The target is a GH16 domain-containing protein from Akkermansia.

Target sequence: MKKSLFAVLLTACLCMSGKGEDVKPPKTLPGGWVYVWGDEFNGSKIDAKKWKPELGVVRNQGSQQTYTGRPKNMRVEDGCLVLETHFEKFANINYKKSQADWIKNTKFMPYTSGSVTTIKTKNFMFGRLEVRAKVPKTKGIWPAIWLLGKNKWGWPGNGEIDMLENISQQPDVVYSTFHLSPDGVSSRDASRGGTVKIDNLSDDFHTYVMEWDKDSIKLLVDDKLVKSIDLNTTNYTKDEGNPFRTPFYLILNSAVGGTWCEKAPKDGQGYPVKFLIDYVRFYQTKEHAQQAKQFDPETGLPKKK

Starting binder: SYGGKNLTDEQAEEVIERLLEAGDFSEEIKAELRAQALELYFDMRDDGEKMTEEVVELIFEAQKAQY

Structure prediction before any mutation:
Amino acid sequence: MKKSLFAVLLTACLCMSGKGEDVKPPKTLPGGWVYVWGDEFNGSKIDAKKWKPELGVVRNQGSQQTYTGRPKNMRVEDGCLVLETHFEKFANINYKKSQADWIKNTKFMPYTSGSVTTIKTKNFMFGRLEVRAKVPKTKGIWPAIWLLGKNKWGWPGNGEIDMLENISQQPDVVYSTFHLSPDGVSSRDASRGGTVKIDNLSDDFHTYVMEWDKDSIKLLVDDKLVKSIDLNTTNYTKDEGNPFRTPFYLILNSAVGGTWCEKAPKDGQGYPVKFLIDYVRFYQTKEHAQQAKQFDPETGLPKKK
Amino acid sequence: SYGGKNLTDEQAEEVIERLLEAGDFSEEIKAELRAQALELYFDMRDDGEKMTEEVVELIFEAQKAQY
Repeated sequence: MKKSLFAVLLTACLCMSGKGEDVKPPKTLPGGWVYVWGDEFNGSKIDAKKWKPELGVVRNQGSQQTYTGRPKNMRVEDGCLVLETHFEKFANINYKKSQADWIKNTKFMPYTSGSVTTIKTKNFMFGRLEVRAKVPKTKGIWPAIWLLGKNKWGWPGNGEIDMLENISQQPDVVYSTFHLSPDGVSSRDASRGGTVKIDNLSDDFHTYVMEWDKDSIKLLVDDKLVKSIDLNTTNYTKDEGNPFRTPFYLILNSAVGGTWCEKAPKDGQGYPVKFLIDYVRFYQTKEHAQQAKQFDPETGLPKKK
Repeated sequence: SYGGKNLTDEQAEEVIERLLEAGDFSEEIKAELRAQALELYFDMRDDGEKMTEEVVELIFEAQKAQY
């Protein structure tokens, strides 16, 4: 990248040290990037054409939250998407009697929280995705910015891209991780991840970036590389394909506790807390857009001639 | 108010109907919300949950949160 392109991005970050009010997305960036899709969260409501809530207990065995679509847990406020976690006993709408599956056999959770996705609204494939966000800090909080593959495979075979995971016992650590099957058949998670440390991470907004083309994915925070993956190393051999050459959808959520993150307090001390998202911006070059058309969206194999 | 007592099914239905009447719902939404709240109620009851008024209110509020 040229020094001038980097300077433009730094200037935009400095201008947004506050809440990003009055900032509109650049229509273009140096290097041929064109704005395709995003949300500045400027209005008074979540745009239902862009975002769908996740509801109830949905994953992460041992977690302590159930997600709701209420404004208390997910809203637009002061130019941000707000995902707010509360100490609040709440019924799991996904509960069903006599089920072994923990997401269906848990009646109540002690915490409520917010989770939004683009699962039914926007697929991403190749380009530059920018998410500017400010993570909360309290015992048990696990905010995330991540994507899941929308293709023929079940998890982890469908692929997962974690631009950010942060766990409360390591409050200054940014985790960025790729999850995949070893071969397209196995359900084992062959994850590859990296970390960076940012002192006082929760004190300010940071910009999480995914740069993604047919050859690689790079995950960055504030222009620091956290992890990259070479997509020539992610070809499945038993059920042929490449999950990272298929469309993905975005998820923004705050989980509570779980097996990886430490447990939140039984008395709710340190809650409520807010995960703030200032904007989501997605850019493509002409080449990225053309490359995205060259692959079968179910398998990630090159389309035939 | 039923306090902390375990409700009969009829009493739980009465709590749900009062909560439906207190809201500003169309008749279509009332019918959907009633059905969803009762389904979750019966599933929890059948798994041995003590069905107090507070529990029935929690069930209703969780289903209402979808609307």

All structures and effects on binding here are computed, so they are plausible estimates rather than measurements.

## Round 1

Before ordering M44F with L58I, should we expect them to hurt binding? Yes, predicted binding suffers. In the starting binder, Met44 on helix 2 rests against the target's Tyr95, Lys107 and Phe108, and Leu58 on helix 3 meets target Lys89 and Phe108. The variant cannot be placed reliably, so neither substitution can be singled out. The start remains the running best.

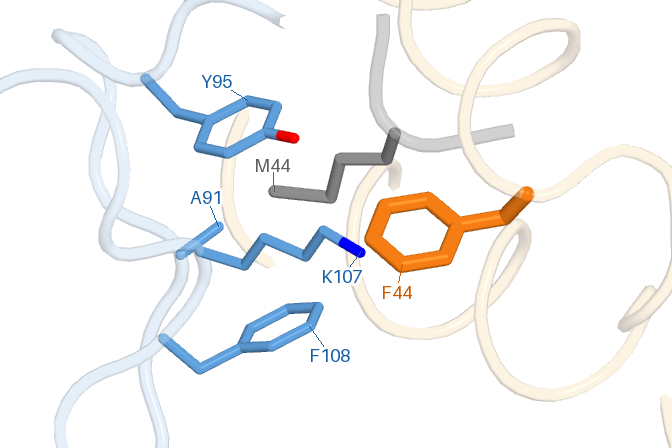
M44F overlaid on the earlier pose, with the old side chain gray, the new one orange, and target Ala91, Tyr95, Lys107 and Phe108 blue. In every panel, a dashed line is a polar contact in that particular model; the text counts only contacts that most of the models share.

## Round 2

Do E39V and M44Y compromise binding? Yes, severely, in the prediction. On binder helix 2, valine cannot make Glu39's salt bridge to target Lys96, and tyrosine replaces flexible Met44 with a rigid, polar-tipped ring. No dependable pose emerges to show which matters, and both are dropped.

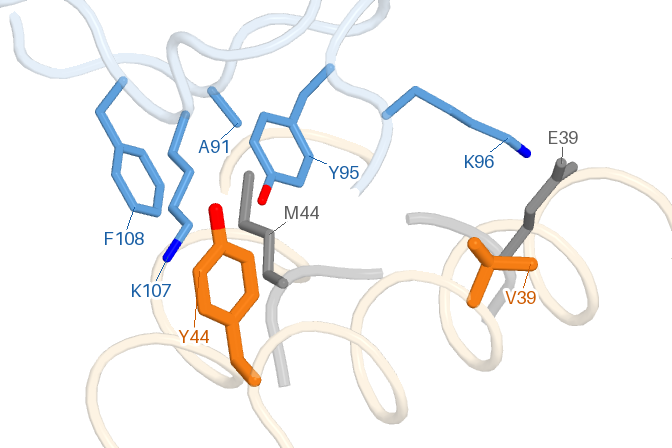
M44Y and E39V overlaid on the earlier pose, near target Tyr95, Lys96, Lys107 and Phe108.

## Round 3

Do N6D, E17Q, Q36A and Q63I strengthen binding? Yes, predicted binding improves, and all four enter the running best. Binder positions 6, 17 and 36 make no lasting target contact before or after. On helix 3, Ile63 only grazes target Ile93, as glutamine does. The contacts do not explain the gain.

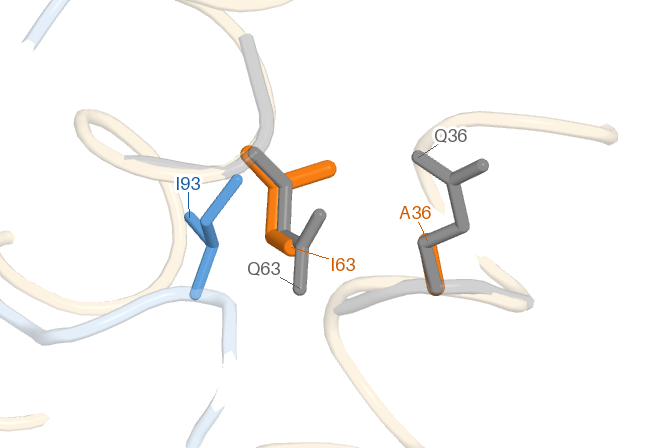
Q63I and Q36A, shown with target Ile93.

## Round 4

Is the E49Q and A65D variant worse at binding than the running best? Yes, it is predicted to be far worse. The binder's loop residue Glu49 touches target Phe108 and forms a salt bridge with target Lys107, which neutral glutamine cannot replace. Binder Ala65 sits against target Arg70. Aspartate might seem a good partner for that arginine, but no reliable pose supports the pairing.

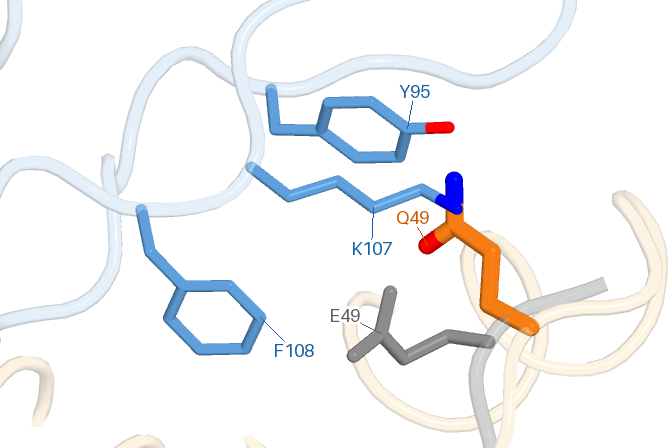
E49Q overlaid on the earlier pose, beside target Tyr95, Lys107 and Phe108.

## Round 5

Is the effect of D47W with V55L on affinity positive, negative or null? Strongly negative, as modelled. The binder's loop residue Asp47 hydrogen-bonds to target Tyr95 and the backbone of target Ser98, while its own backbone bonds to target Lys107. Binder Val55 touches target Phe108. Tryptophan probably suits the polar site poorly, though the variant's placement is uncertain and Leu55 may contribute.

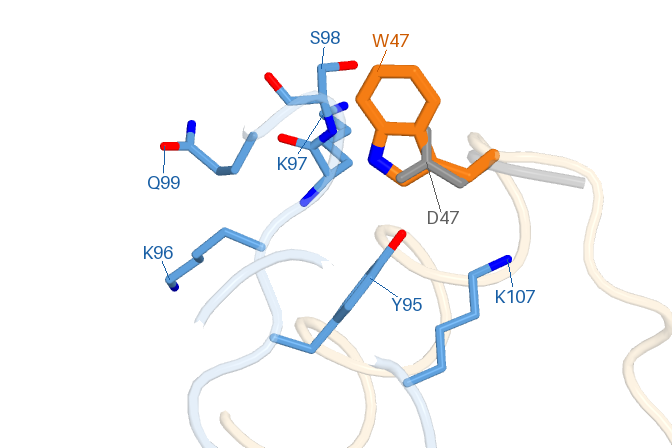
D47W overlaid on the earlier pose, among target Tyr95, Lys97, Ser98 and Lys107.

## Round 6

Would E49S and I63W hurt binding if we ordered them together? Yes, predicted binding suffers badly. Binder Ser49 offers target Lys107 a hydrogen bond in place of a salt bridge and no longer reaches target Phe108. Binder Asp47 also loses its backbone bond to that lysine. Trp63 makes fuller contact with target Ile93, apparently too little to compensate.

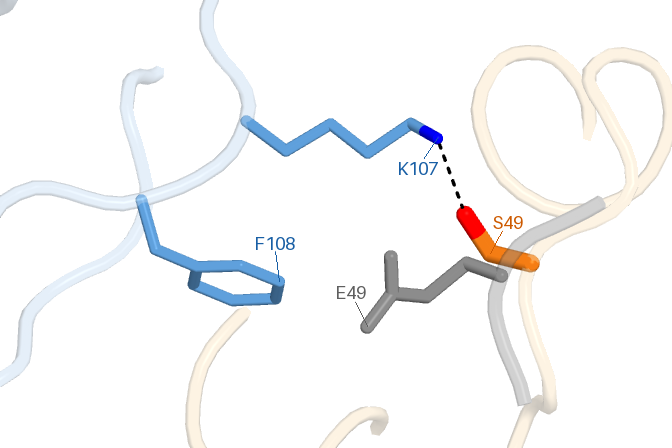
E49S beside target Lys107 and Phe108.

## Round 7

Is binding compromised by E39D with M44Y? Yes, it is computed to weaken. The binder's shorter Asp39 loses the salt bridge to target Lys96. Tyr44 keeps methionine's neighbours and adds hydrogen bonds to the target backbone at Asn92 and Lys107. Those bonds may not repay the cost of stripping water from a hydroxyl, but the two substitutions cannot be separated.

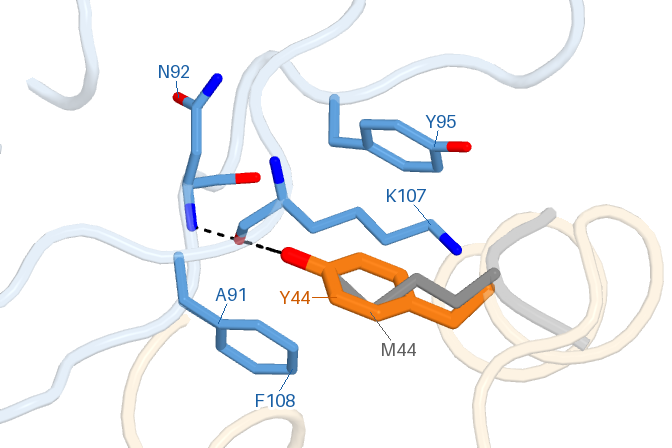
M44Y among target Ala91, Asn92, Tyr95, Lys107 and Phe108.

## Round 8

Do D46E, D47Y, E49R and A65K strengthen binding? No, predicted binding gets much weaker. In the running best, Asp46 and Glu49 pair with target Lys97 and Lys107, and Asp47 lies against Lys97 too. The variant lengthens one acid, removes two, and puts positive charges where the binder faces target Lys107 and Arg70. Repulsion is plausible, though there is no trustworthy pose to confirm it.

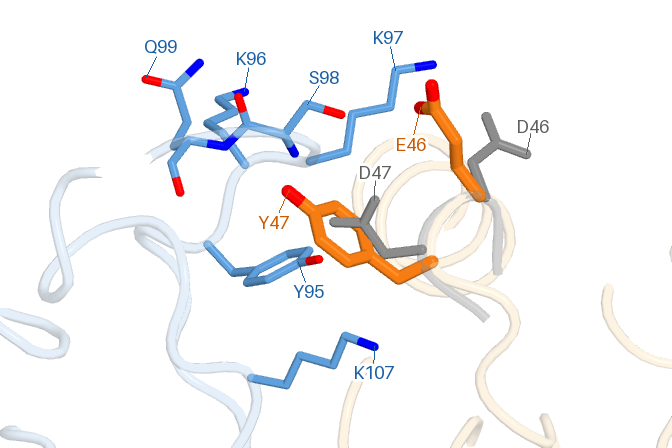
D47Y and D46E overlaid on the earlier pose, near target Tyr95, Lys97, Ser98 and Lys107.

## Round 9

Does the D47A and E61K variant bind worse than the running best? Yes, far worse by prediction. Binder Ala47 still touches target Tyr95 and keeps the backbone bond to target Lys107, but loses the hydrogen bonds to Tyr95 and Ser98 and the contact with Lys97. Binder Lys61 leans more fully on target Phe90 than glutamate does. The missing bonds, or a less negative binder facing a lysine-rich surface, could explain the loss.

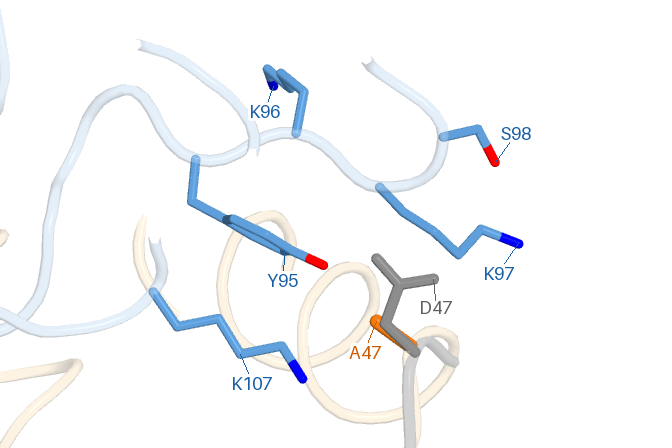
D47A with target Tyr95, Lys97, Ser98 and Lys107.

## Round 10

Do V55E and L58I have a positive, negative or null effect on affinity? Positive, as computed, and both join the running best. On binder helix 3, Glu55 keeps the contact with target Phe108 and adds a salt bridge to target Lys89. Ile58 retains both those neighbours and also reaches target Phe90 and Ala91.

Elsewhere, binder Met44 gains a backbone hydrogen bond to target Lys107 and Glu61 settles against Phe90, while Asp46 loses its packing against target Lys97. Charge pairing and a closer fit may both help.

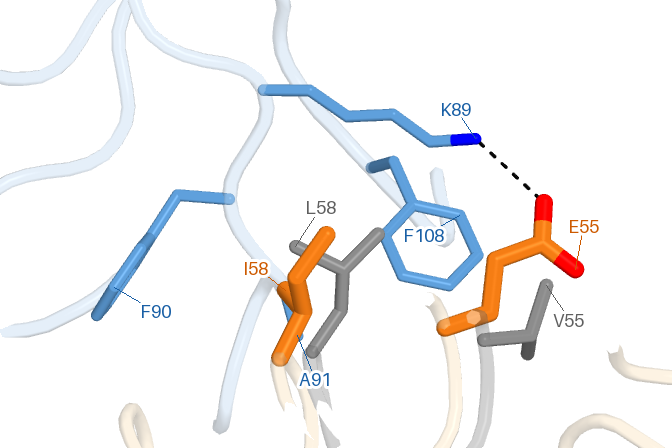
L58I and V55E against target Lys89, Phe90, Ala91 and Phe108.

## Round 11

Before D47E and I63Q go on the order sheet, do they hurt binding? Yes, modelled binding suffers. Binder Glu47 keeps aspartate's charge yet loses contact with target Tyr95 and Lys97, suggesting that length matters here. Binder Asp46 switches its salt bridge from target Lys97 to Lys107, and Glu49 stops nestling against the latter. Position 63 still only brushes target Ile93.

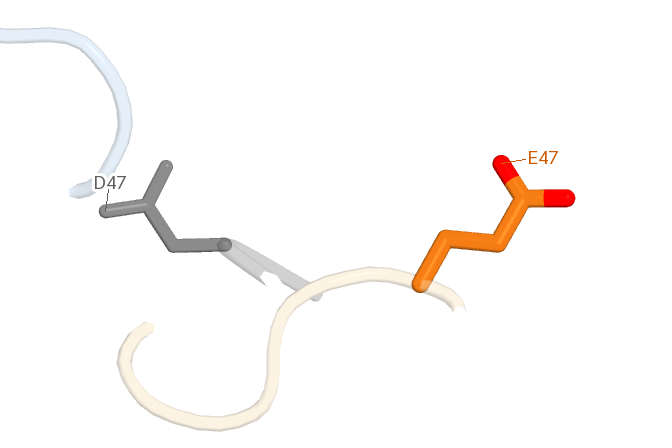
D47E with the old binder overlaid on the new pose and no target residue close enough to draw.

## Round 12

Does pairing D47E with I59A compromise binding? Yes, the predicted loss is large. Besides lengthening the binder's Asp47, this trims Ile59, which lies against target Phe108. Lost hydrophobic contact may add to the damage, but the complex is too uncertain to tell.

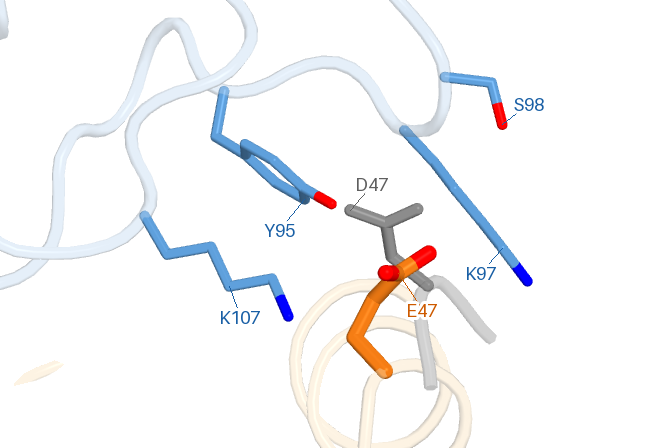
D47E with target Tyr95, Lys97, Ser98 and Lys107.

## Round 13

Do D9E, L40M, D43S and M44H strengthen binding? No, it is expected to be much weaker. Binder Asp9 has no stable target contact, but Leu40, Asp43 and Met44 all meet target Tyr95. Changing them together, with a more polar histidine at 44, may disrupt this face of helix 2. No convincing pose is available to check.

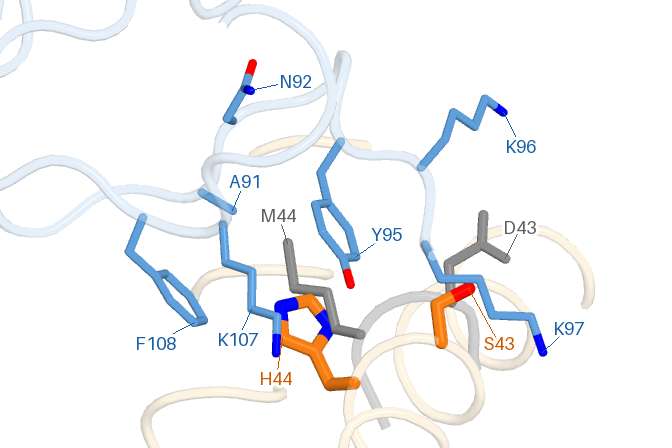
M44H and D43S with target Tyr95, Lys97, Lys107 and Phe108.

## Round 14

Is the D43S, E49I, E55Q and E61P variant worse at binding than the running best? Yes, far worse in the prediction, with no reliable placement. The binder gives up four acids, including the salt-bridge partners of target Lys107 and Lys89. Proline may also distort helix 3 where it meets target Phe90.

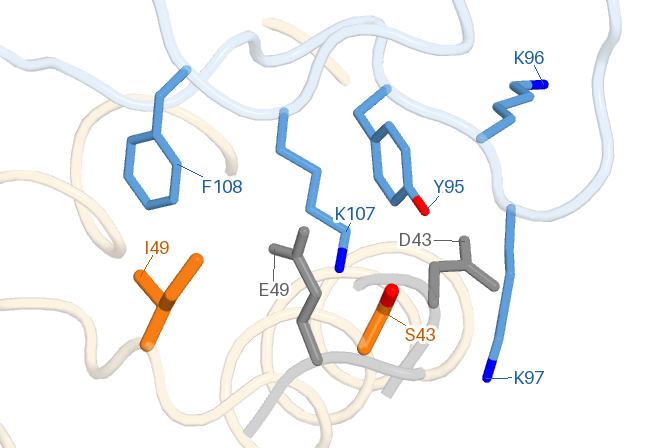
D43S and E49I with target Tyr95, Lys97, Lys107 and Phe108.

## Round 15

Is the effect of M44F with Q66L on affinity positive, negative or null? Positive, as predicted, and both are kept. Binder Phe44 preserves methionine's contacts and adds target Ala91. Leu66 gives up glutamine's contact with target Leu55 but stays against target Ile93, a fitting hydrophobic partner. Binder Leu40 moves from target Tyr95 to Ile93, Asp43 also leaves Tyr95, and Glu39 loses its salt bridge to target Lys96.

M44F and L58I, which lose together in round 1, are now both present, so their value appears to depend on the surrounding substitutions.

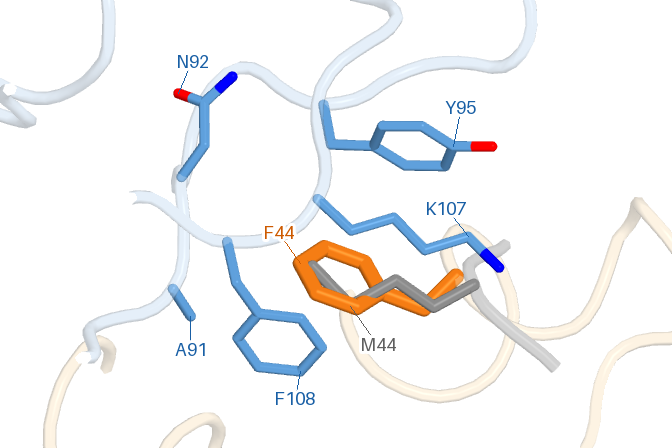
M44F among target Ala91, Asn92, Tyr95, Lys107 and Phe108.

## What the predictions favor

The round 15 design is the overall best, predicted to bind far better than the start, with a confidently modelled interface. It carries N6D, E17Q, Q36A, M44F, V55E, L58I, Q63I and Q66L.

Final binder: SYGGKDLTDEQAEEVIQRLLEAGDFSEEIKAELRAAALELYFDFRDDGEKMTEEEVEIIFEAIKALY

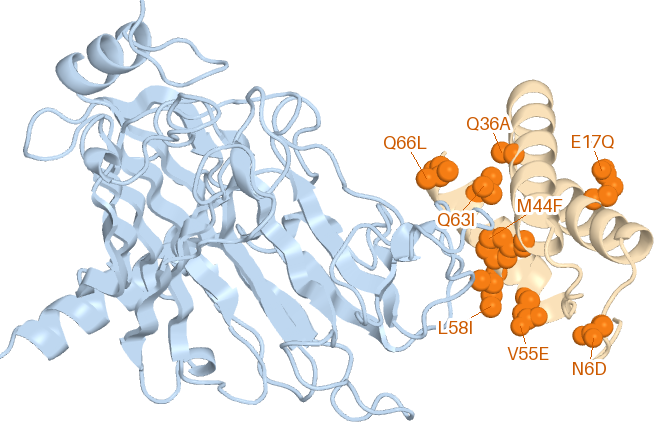
The final complex, with the target pale blue, the binder pale orange and side chains that differ from the start as orange spheres.

Against these target loops, the predictions favor a hydrophobic centre bordered by acids. Binder Phe44 and Ile58 together cover target Phe90, Ala91, Tyr95 and Phe108. Binder Leu40 and Leu66 meet target Ile93, while small Ala62 and Ala65 sit against target Phe90 and Arg70.

Around that centre, binder Asp43, Asp47 and Glu55 pair with target Lys96, Lys107 and Lys89 respectively, and Asp46 touches target Lys97. The predictions favor keeping aspartate at binder position 47, where even glutamate variants lose, and glutamate at 49, although it is not among the final contacts. They disfavor stripping these acids, adding positive charge, or placing tyrosine or histidine at 44. Every round combines substitutions, so each of these preferences remains an inference.